# Mutating an antibody Fv against a Clostridium DUF1540 protein

The target is a DUF1540 domain-containing protein from Clostridium.

Target sequence: MTKLKCDACSCAYNNDYYCCIDSIQVGGREATHKSSTCCDSFAEKSGAMSNSNQRSNPEMVVGCEATNCVYNANHKCDASEICISGDHACKPRETECATFHCK

Starting Fv: VH: EVQLVESGGGVVQPGRSLRLSCAASEFTSGNYAMHWVRQAPGKGLEWVALIPPGVGVEYYADSVKGRFTISRDNSKNTLYLQMNSLRAEDTAVYYCARKTGPEYISYRAMDVWGQGTTVTVSS VL: EIVMTQSPAFMSATPGDKVNISCKASQDVDRNVNWYQQKPGEAAIFIIQEADLLQPGISPRFSGSGYGTDFTLTINNIESEDAAYYFCLQTDDNAFTFGGGTKVEIK

Predicted structure:
Amino acid sequence: MTKLKCDACSCAYNNDYYCCIDSIQVGGREATHKSSTCCDSFAEKSGAMSNSNQRSNPEMVVGCEATNCVYNANHKCDASEICISGDHACKPRETECATFHCK
Amino acid sequence: EVQLVESGGGVVQPGRSLRLSCAASEFTSGNYAMHWVRQAPGKGLEWVALIPPGVGVEYYADSVKGRFTISRDNSKNTLYLQMNSLRAEDTAVYYCARKTGPEYISYRAMDVWGQGTTVTVSS
Amino acid sequence: EIVMTQSPAFMSATPGDKVNISCKASQDVDRNVNWYQQKPGEAAIFIIQEADLLQPGISPRFSGSGYGTDFTLTINNIESEDAAYYFCLQTDDNAFTFGGGTKVEIK
């Protein structure tokens, strides 16, 4: 389990800098820098969605395709805490894993 | 074996409504983003809607926005598509599809598809 | 909305041929294009993820390439079982769009 903080406030799953879903996938299968990673689970907040059932979950399962990251263990993140950045993001690739560190 | 089975298709008049169901077996569909995709007779595939796992924002193709509603009932392991104000151009085979990876959620792929249910909108 | 323009719409091939199917995006989609195979009356089968990742269980005769706006699915040494519709799908934003499809027939 990894503690997740997220500044992508435009994400439908963001509640007060925490994520409301049980797991995320970090993309960037060939990334050598954090800017080449992303939160593949990002979803831009839009029209018909109700947020009344959202729960903040500071700890979750983090899947990760960025095998060049020192925290990647068999396509899972083994860091105790990570940060997803994406201020003003409108799509997944405008986000990044700010905790990424290349081997 | 992981399966998706669609039902609820039929022949309806323009302006009417129809509700499609997609029953999932051998996996917990509430842990996945789920999709509806349609294919008009002799035509290509058209993505229709996405519902993310858990609480999240549904997404719709422009062609159906405001008329269709995707939903799910996790206690029944079932996905739904409510289709209102049906038009002749909504005539298609409707497929439900699962997004890849139960514990590694990615919005980028649809790996398991049902066999489809046919909707015909004609007068 | 991101438009995916697929070409050719139809082709006929002889067993053993190398076949290329093109998919062009109306805007930069990075590598976020998937490819699907659909035989008549059947559900689509996922073959290529993110431009070039061949899916498990899919013949290595299939490969994909591309970045940005131009993408290609390649079928090497085509076989009669490869007769199908092929579709690209962009997933760069949350509103996905398919290409128009390419029908491949084998003589």
């Amino acid at each position: 389990m990894t503690k997740l903080k997220c500044d992508a406030c435009s994400c439908a799953y963001n509640n007060d800098y925490y994520c409301c879903i049980d797991s995320i996938q970090v993309g960037g299968r060939e990334a050598t820098h954090k800017s080449s990673t992303c939160c593949d689970s990002f979803a831009e907040k839009s029209g018909a969605m109700s947020n009344s059932n959202q729960r903040s979950n500071p700890e979750m399962v983090v899947g990760c395709e960025a095998t060049n990251c020192v925290y990647n263990a068999n396509h899972k993140c083994d860091a105790s805490e990570i940060c997803i950045s994406g201020d003003h993001a409108c799509k997944p690739r405008e986000t990044e894993c700010a905790t990424f560190h290349c081997k | 074996e992981v399966q998706l089975v669609e039902s609820g298709g039929g022949v309806v008049q323009p302006g009417r409504s129809l509700r499609l169901s997609c029953a999932a077996s051998e996996f917990t569909s509430g842990n996945y983003a789920m999709h509806w995709v349609r294919q008009a007779p002799g035509k290509g595939l058209e993505w229709v809607a996405l519902i993310p796992p858990g609480v999240g924002v549904e997404y719709y193709a422009d062609s159906v926005k405001g008329r269709f509603t995707i939903s799910r009932d996790n206690s029944k392991n079932t996905l739904y598509l409510q289709m209102n104000s049906l038009r002749a151009e909504d005539t298609a085979v409707y497929y439900c599809a699962r997004k890849t990876g139960p514990e590694y959620i990615s919005y980028r792929a649809m790996d398991v598809w049902g066999q489809g249910t046919t909707v015909t909108v004609s007068s | 909305e991101i438009v995916m323009t697929q070409s050719p719409a139809f082709m006929s091939a002889t067993p053993g041929d190398k076949v290329n199917i093109s998919c062009k995006a109306s805007q930069d989609v990075d590598r976020n294009v998937n490819w699907y195979q659909q035989k008549p009356g059947e559900a689509a089968i996922f073959i290529i993820q993110e431009a070039d990742l061949l899916q498990p269980g899919i013949s290595p005769r299939f490969s994909g390439s591309g970045y940005g706006t131009d993408f290609t699915l390649t079928i090497n040494n085509i076989e009669s079982e490869d007769a199908a519709y092929y579709f690209c799908l962009q997933t760069d934003d949350n509103a996905f769009t398919f290409g128009g499809g390419t029908k491949v027939e084998i003589k």

All structures and binding effects described here are computed, and none has been measured.

## CDR-H3 and the light-chain loops

The first variant is H:Tyr107Asp, replacing a ring that rests against target Asp40. (H: and L: mark the heavy and light chains, unprefixed residues are the target's, and numbering is sequential along each chain.) Predicted binding is weaker than for the starting design, which remains the incumbent. No reliable pose emerges, but repulsion between the new carboxylate and Asp40 is plausible.

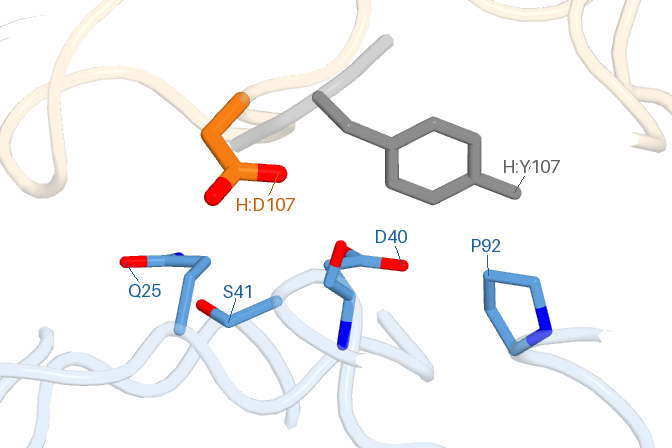
H:Tyr107Asp, laid onto the earlier pose near Asp40 and Ser41, with the old side chain gray, the new one orange and target residues blue. Only one of the repeated predictions is pictured each time, with dashes for its possible hydrogen bonds; some don't hold up in repeat predictions, and the text doesn't count them.

L:Asn32Tyr changes a CDR-L1 residue that only grazes Arg93, on a target helix. The mutation is predicted to be helpful and is carried forward. The ring lies against Arg93, probably offering the arginine a broader surface than the small amide can. Elsewhere, H:Tyr107 gains a hydrogen bond to Tyr13.

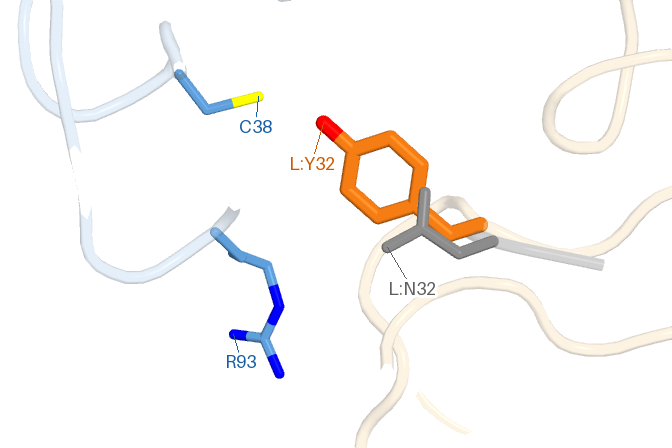
L:Asn32Tyr with target Cys38 and Arg93.

In CDR-L2, L:Leu53Arg replaces a leucine that leans on Arg29. By the model, this variant is less likely to bind. It gains a salt bridge to Glu65, but putting a positive charge beside Arg29 in place of the packing apparently costs more.

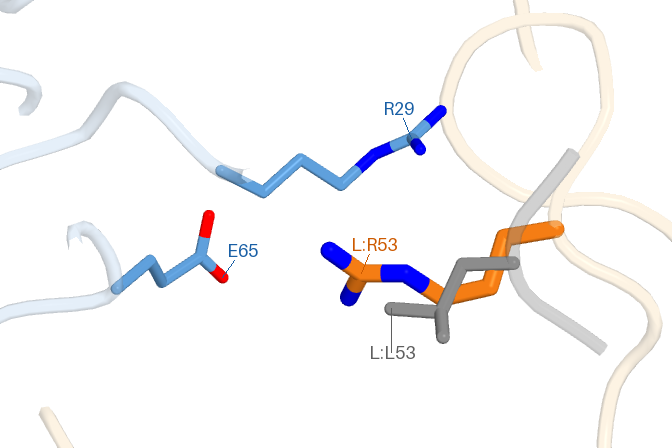
L:Leu53Arg with target Arg29 and Glu65.

## CDR-H2 around Tyr13

H:Pro53Thr alters a proline whose backbone hydrogen-bonds to Tyr13. Predicted binding is much weaker. The variant cannot be placed with confidence, so I can only suggest that the rigid proline holds this loop in shape.

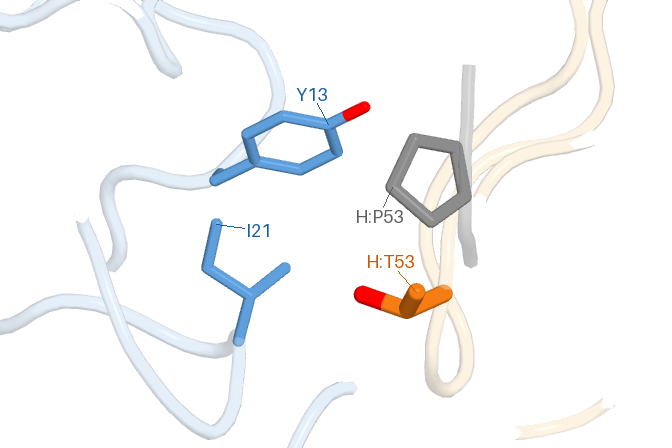
H:Pro53Thr with target Tyr13 and Ile21.

Next door, H:Pro52Gly removes a proline in marginal contact with Tyr13. The change is predicted to be harmless but no better, and is not kept. Glycine is equally peripheral. H:Val57 loses its contacts with Glu44 through Ser46 while L:Asn94 gains a hydrogen bond to the Phe42 backbone, perhaps in compensation.

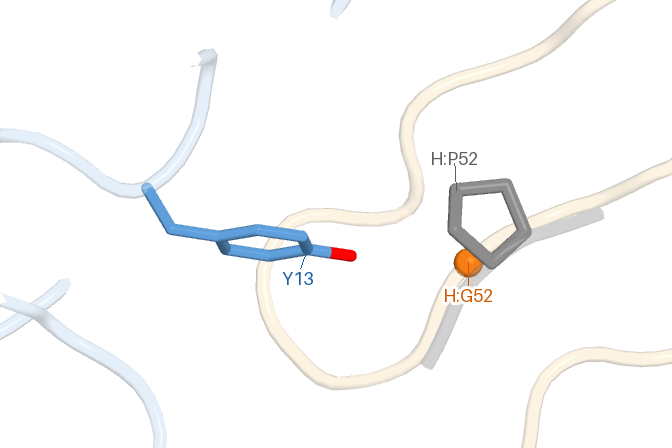
H:Pro52Gly with target Tyr13.

H:Gly56Asn adds a side chain where glycine skims Ala12, Tyr13 and Met49. This is predicted to strengthen binding, and the variant becomes the incumbent. The asparagine itself hardly reaches Met49, so the benefit may be indirect: H:Val55 shifts from Met49 onto Ala12 and Tyr13, and H:Val57 from Glu44 onto Ala12.

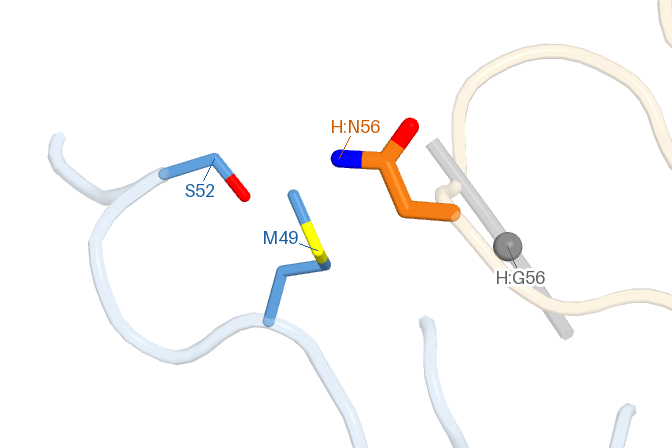
H:Gly56Asn near target Met49 and Ser52, with the old binder laid onto the new pose.

H:Gly54Phe puts a ring where glycine lightly brushes Tyr13. Predicted binding is about the same, so glycine stays. The phenylalanine reaches Ile21, but H:Glu103 loses its backbone hydrogen bond to Ser23, which may cancel the gain.

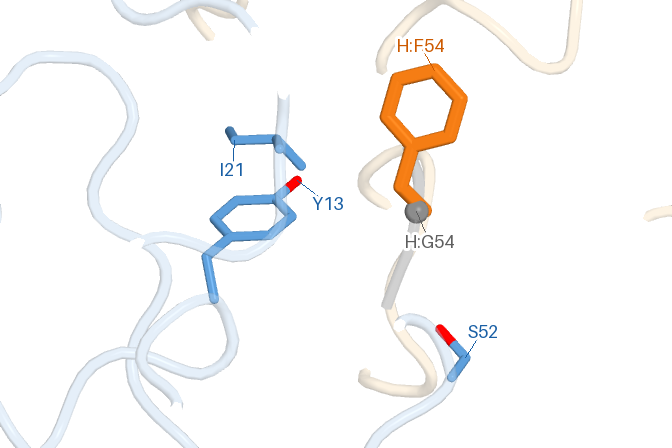
H:Gly54Phe with target Tyr13, Ile21 and Ser52.

## CDR-H3 and the target strands

H:Ile105Leu swaps isomers at a residue that touches Ile21 and hydrogen-bonds through its backbone to Ser41. The swap is predicted to be harmful. Leucine keeps both interactions and adds packing against Tyr13 and Ser41, so the contacts do not explain the loss.

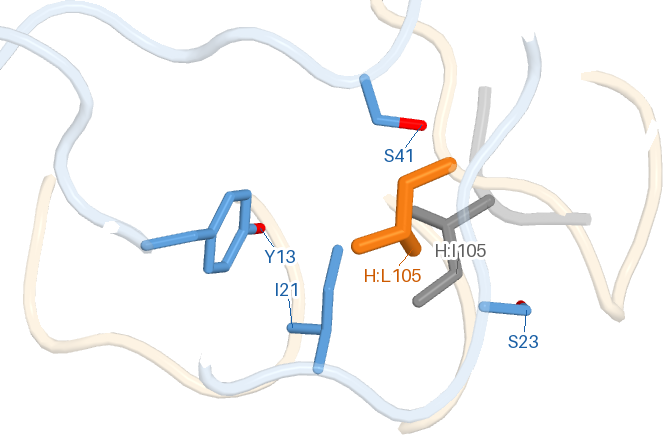
H:Ile105Leu with target Tyr13, Ile21 and Ser41.

H:Tyr104Phe/H:Tyr107Met changes two tyrosines together. In the incumbent, the first lies across Ile24, Gln25, Val61, Gly63 and Lys76, and the second hydrogen-bonds to the Phe42 backbone. Predicted binding is stronger, and both mutations are kept. H:Phe104 covers Gln25, Val61, Val62, Gly63 and Lys76, a partly nonpolar patch that seems not to need a hydroxyl. H:Met107 settles against Tyr13 and makes a main-chain hydrogen bond with the backbone of Asp40. Either mutation, or both, could account for the gain.

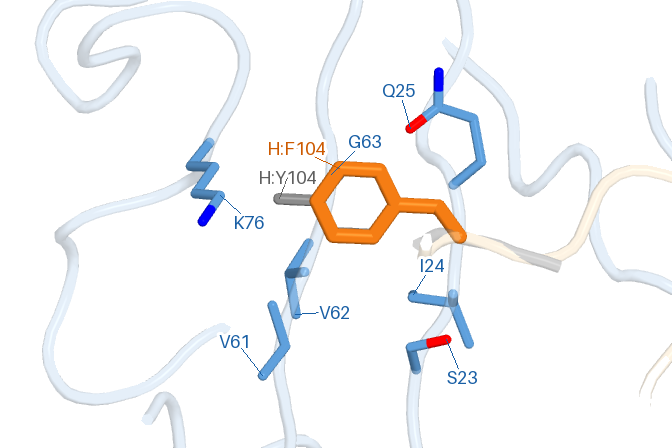
H:Tyr104Phe with target Gln25, Val61, Val62, Gly63 and Lys76.

## Charges in CDR-L1 and CDR-H1

L:Arg31Glu reverses the charge of an arginine that lies against the similarly charged Arg29 and hydrogen-bonds to its backbone. The model makes this variant far less likely to bind. Glutamate keeps the hydrogen bond but loses the packing and forms no salt bridge, while H:Met107 loses its hold on Tyr13 and Asp40. The long arginine may help seat the Fv despite the like charges.

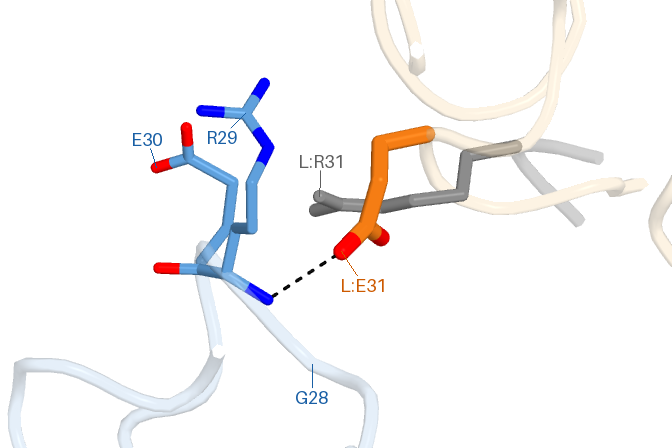
L:Arg31Glu with target Gly28, Arg29 and Glu30.

H:Asn31Arg lengthens a CDR-H1 residue that has no consistent contact with the target. Predicted binding is essentially unchanged, and the incumbent stands. The arginine pairs with Asp22, but a salt bridge at the rim probably gains little over interacting with water.

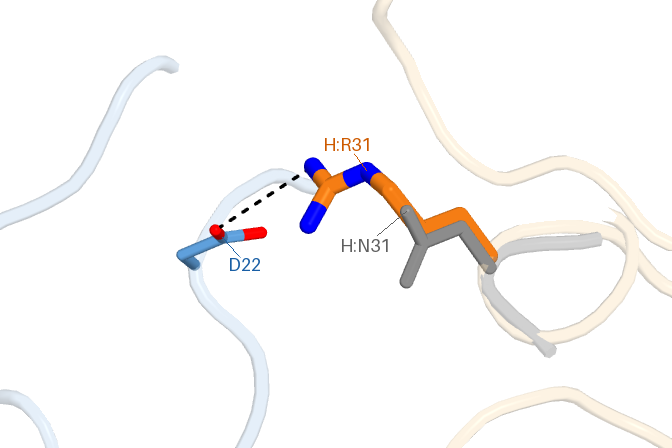
H:Asn31Arg with target Asp22.

## Nonpolar contacts of the heavy chain

H:Phe104Asn replaces the ring spanning Gln25, Val61 through Gly63, and Lys76. It is predicted to weaken binding. Asparagine hydrogen-bonds to Gln25 but gives up the packing, suggesting that this patch prefers the broad face that both tyrosine and phenylalanine supply.

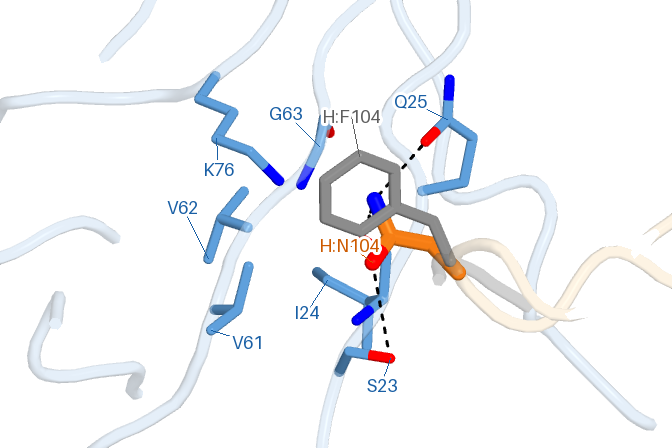
H:Phe104Asn with target Gln25, Val61, Val62, Gly63 and Lys76.

H:Val55Asp puts an acid where valine sits on Ala12 and Tyr13. Predicted binding is far weaker. The aspartate makes no lasting target contact, probably because a carboxylate is costly to desolvate against a methyl group and an aromatic ring.

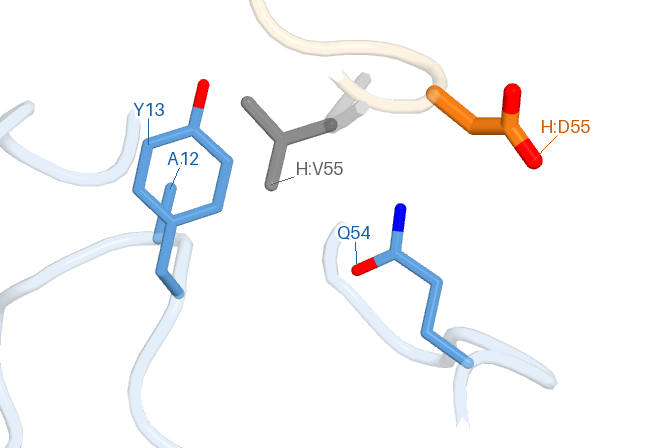
H:Val55Asp with target Ala12, Tyr13 and Gln54.

## The Lys91 and Arg93 patch and the Tyr13 loop

H:Val55Pro/L:Asp92Val changes that same valine along with the CDR-L3 aspartate that forms salt bridges to Lys91 and Arg93. The pair is predicted to be very harmful. Proline touches Tyr13 but not Ala12, and L:Val92 rests on Arg93 with no charge to offer. H:Met107 also loses its contacts. Lost packing and lost salt bridges could both contribute, and this variant cannot separate them.

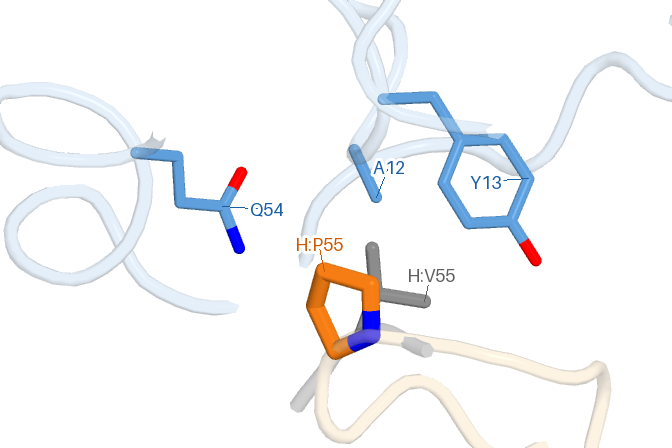
H:Val55Pro with target Ala12, Tyr13 and Gln54.

L:Asp30Lys/L:Asp93Leu replaces aspartates that lie against target Arg93 and Lys91, respectively. By the model, the variant is much less likely to bind. Both new side chains still touch those partners, but L:Lys30 brings a positive charge up to Arg93. Reduced charge complementarity is the likely cause, though neither mutation is tested alone.

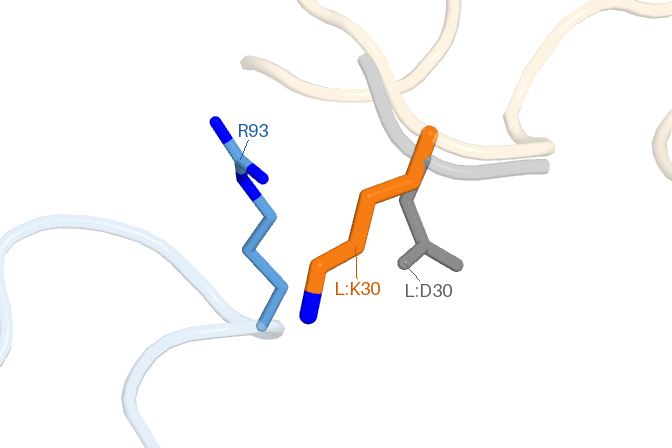
L:Asp30Lys with target Arg93.

H:Pro53Gly returns to the proline whose backbone bonds to Tyr13. It is predicted to weaken binding sharply. That hydrogen bond survives, yet H:Val55 loses Ala12, H:Glu103 loses Ser23 and H:Phe104 loses Gln25. Taken with the threonine variant, this suggests that proline's restricted backbone helps position the surrounding heavy-chain contacts.

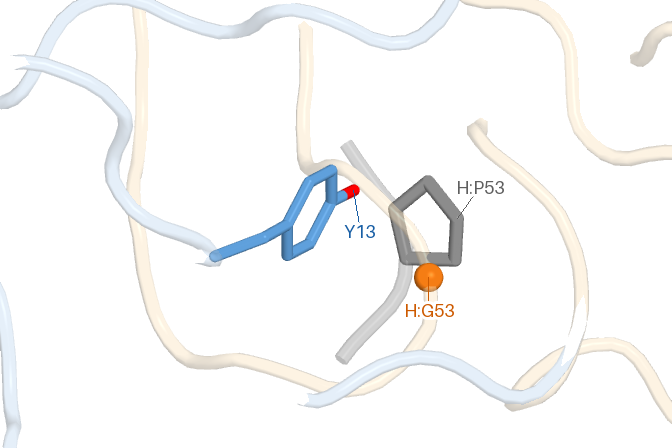
H:Pro53Gly with target Tyr13.

L:Asp92Tyr changes only the aspartate that pairs with Lys91 and Arg93. Predicted binding is much weaker. The ring contacts both basic residues, and L:Asp30 and L:Asp93 pick up salt bridges, but the backbone hydrogen bonds of L:Asp28 to Arg93 and H:Met107 to Asp40 disappear. The target seems to need an acid at this particular position, which also fits the variant containing L:Asp92Val.

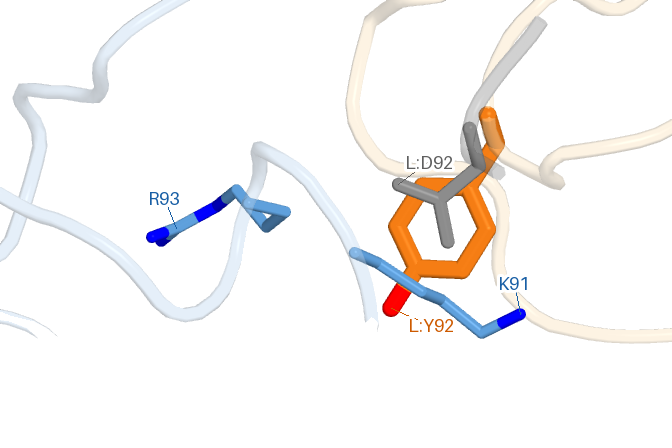
L:Asp92Tyr with target Lys91 and Arg93.

## The whole interface

The best design carries L:Asn32Tyr/H:Gly56Asn/H:Tyr104Phe/H:Tyr107Met. Its predicted binding is much stronger than that of the starting Fv, with moderate confidence in the modelled interface.

Final Fv: VH: EVQLVESGGGVVQPGRSLRLSCAASEFTSGNYAMHWVRQAPGKGLEWVALIPPGVNVEYYADSVKGRFTISRDNSKNTLYLQMNSLRAEDTAVYYCARKTGPEFISMRAMDVWGQGTTVTVSS VL: EIVMTQSPAFMSATPGDKVNISCKASQDVDRYVNWYQQKPGEAAIFIIQEADLLQPGISPRFSGSGYGTDFTLTINNIESEDAAYYFCLQTDDNAFTFGGGTKVEIK

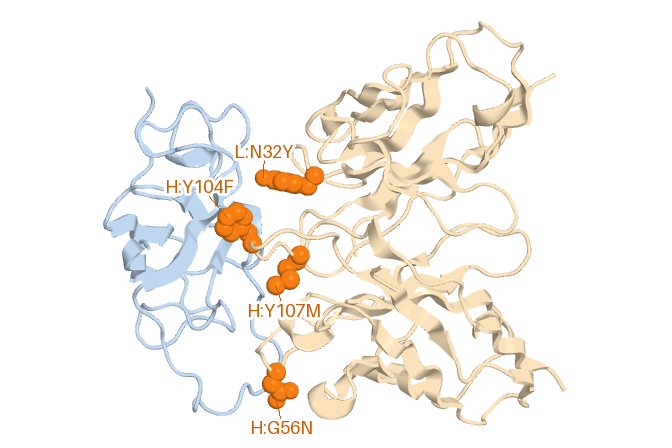
The final complex, with the target pale blue, the binder pale orange and side chains that differ from the start as orange spheres.

On the heavy chain, the predictions favor nonpolar packing supported by backbone hydrogen bonds. In CDR-H3, that means an aromatic ring over the target strands, as in H:Phe104 together with H:Met107, and H:Ile105 rather than leucine beside Ile21. Around Ala12 and Tyr13, they favor the rigid H:Pro53 and nonpolar H:Val55, with H:Asn56 apparently helping indirectly. Salt bridges from H:Glu103 to Lys76 and H:Arg108 to Asp40 are also present, though untested.

On the light chain, the predictions favor acids facing Lys91 and Arg93, most clearly L:Asp92, and the ring of L:Tyr32 against Arg93. At Arg29, which already pairs with L:Glu50 and L:Asp52, they favor keeping the packing of L:Leu53 and L:Arg31.

They argue against acids in place of H:Val55, H:Tyr107 or L:Arg31, added positive charge beside Arg29 or Arg93, replacing H:Pro53, and trading the broad contact of H:Phe104 for a hydrogen bond.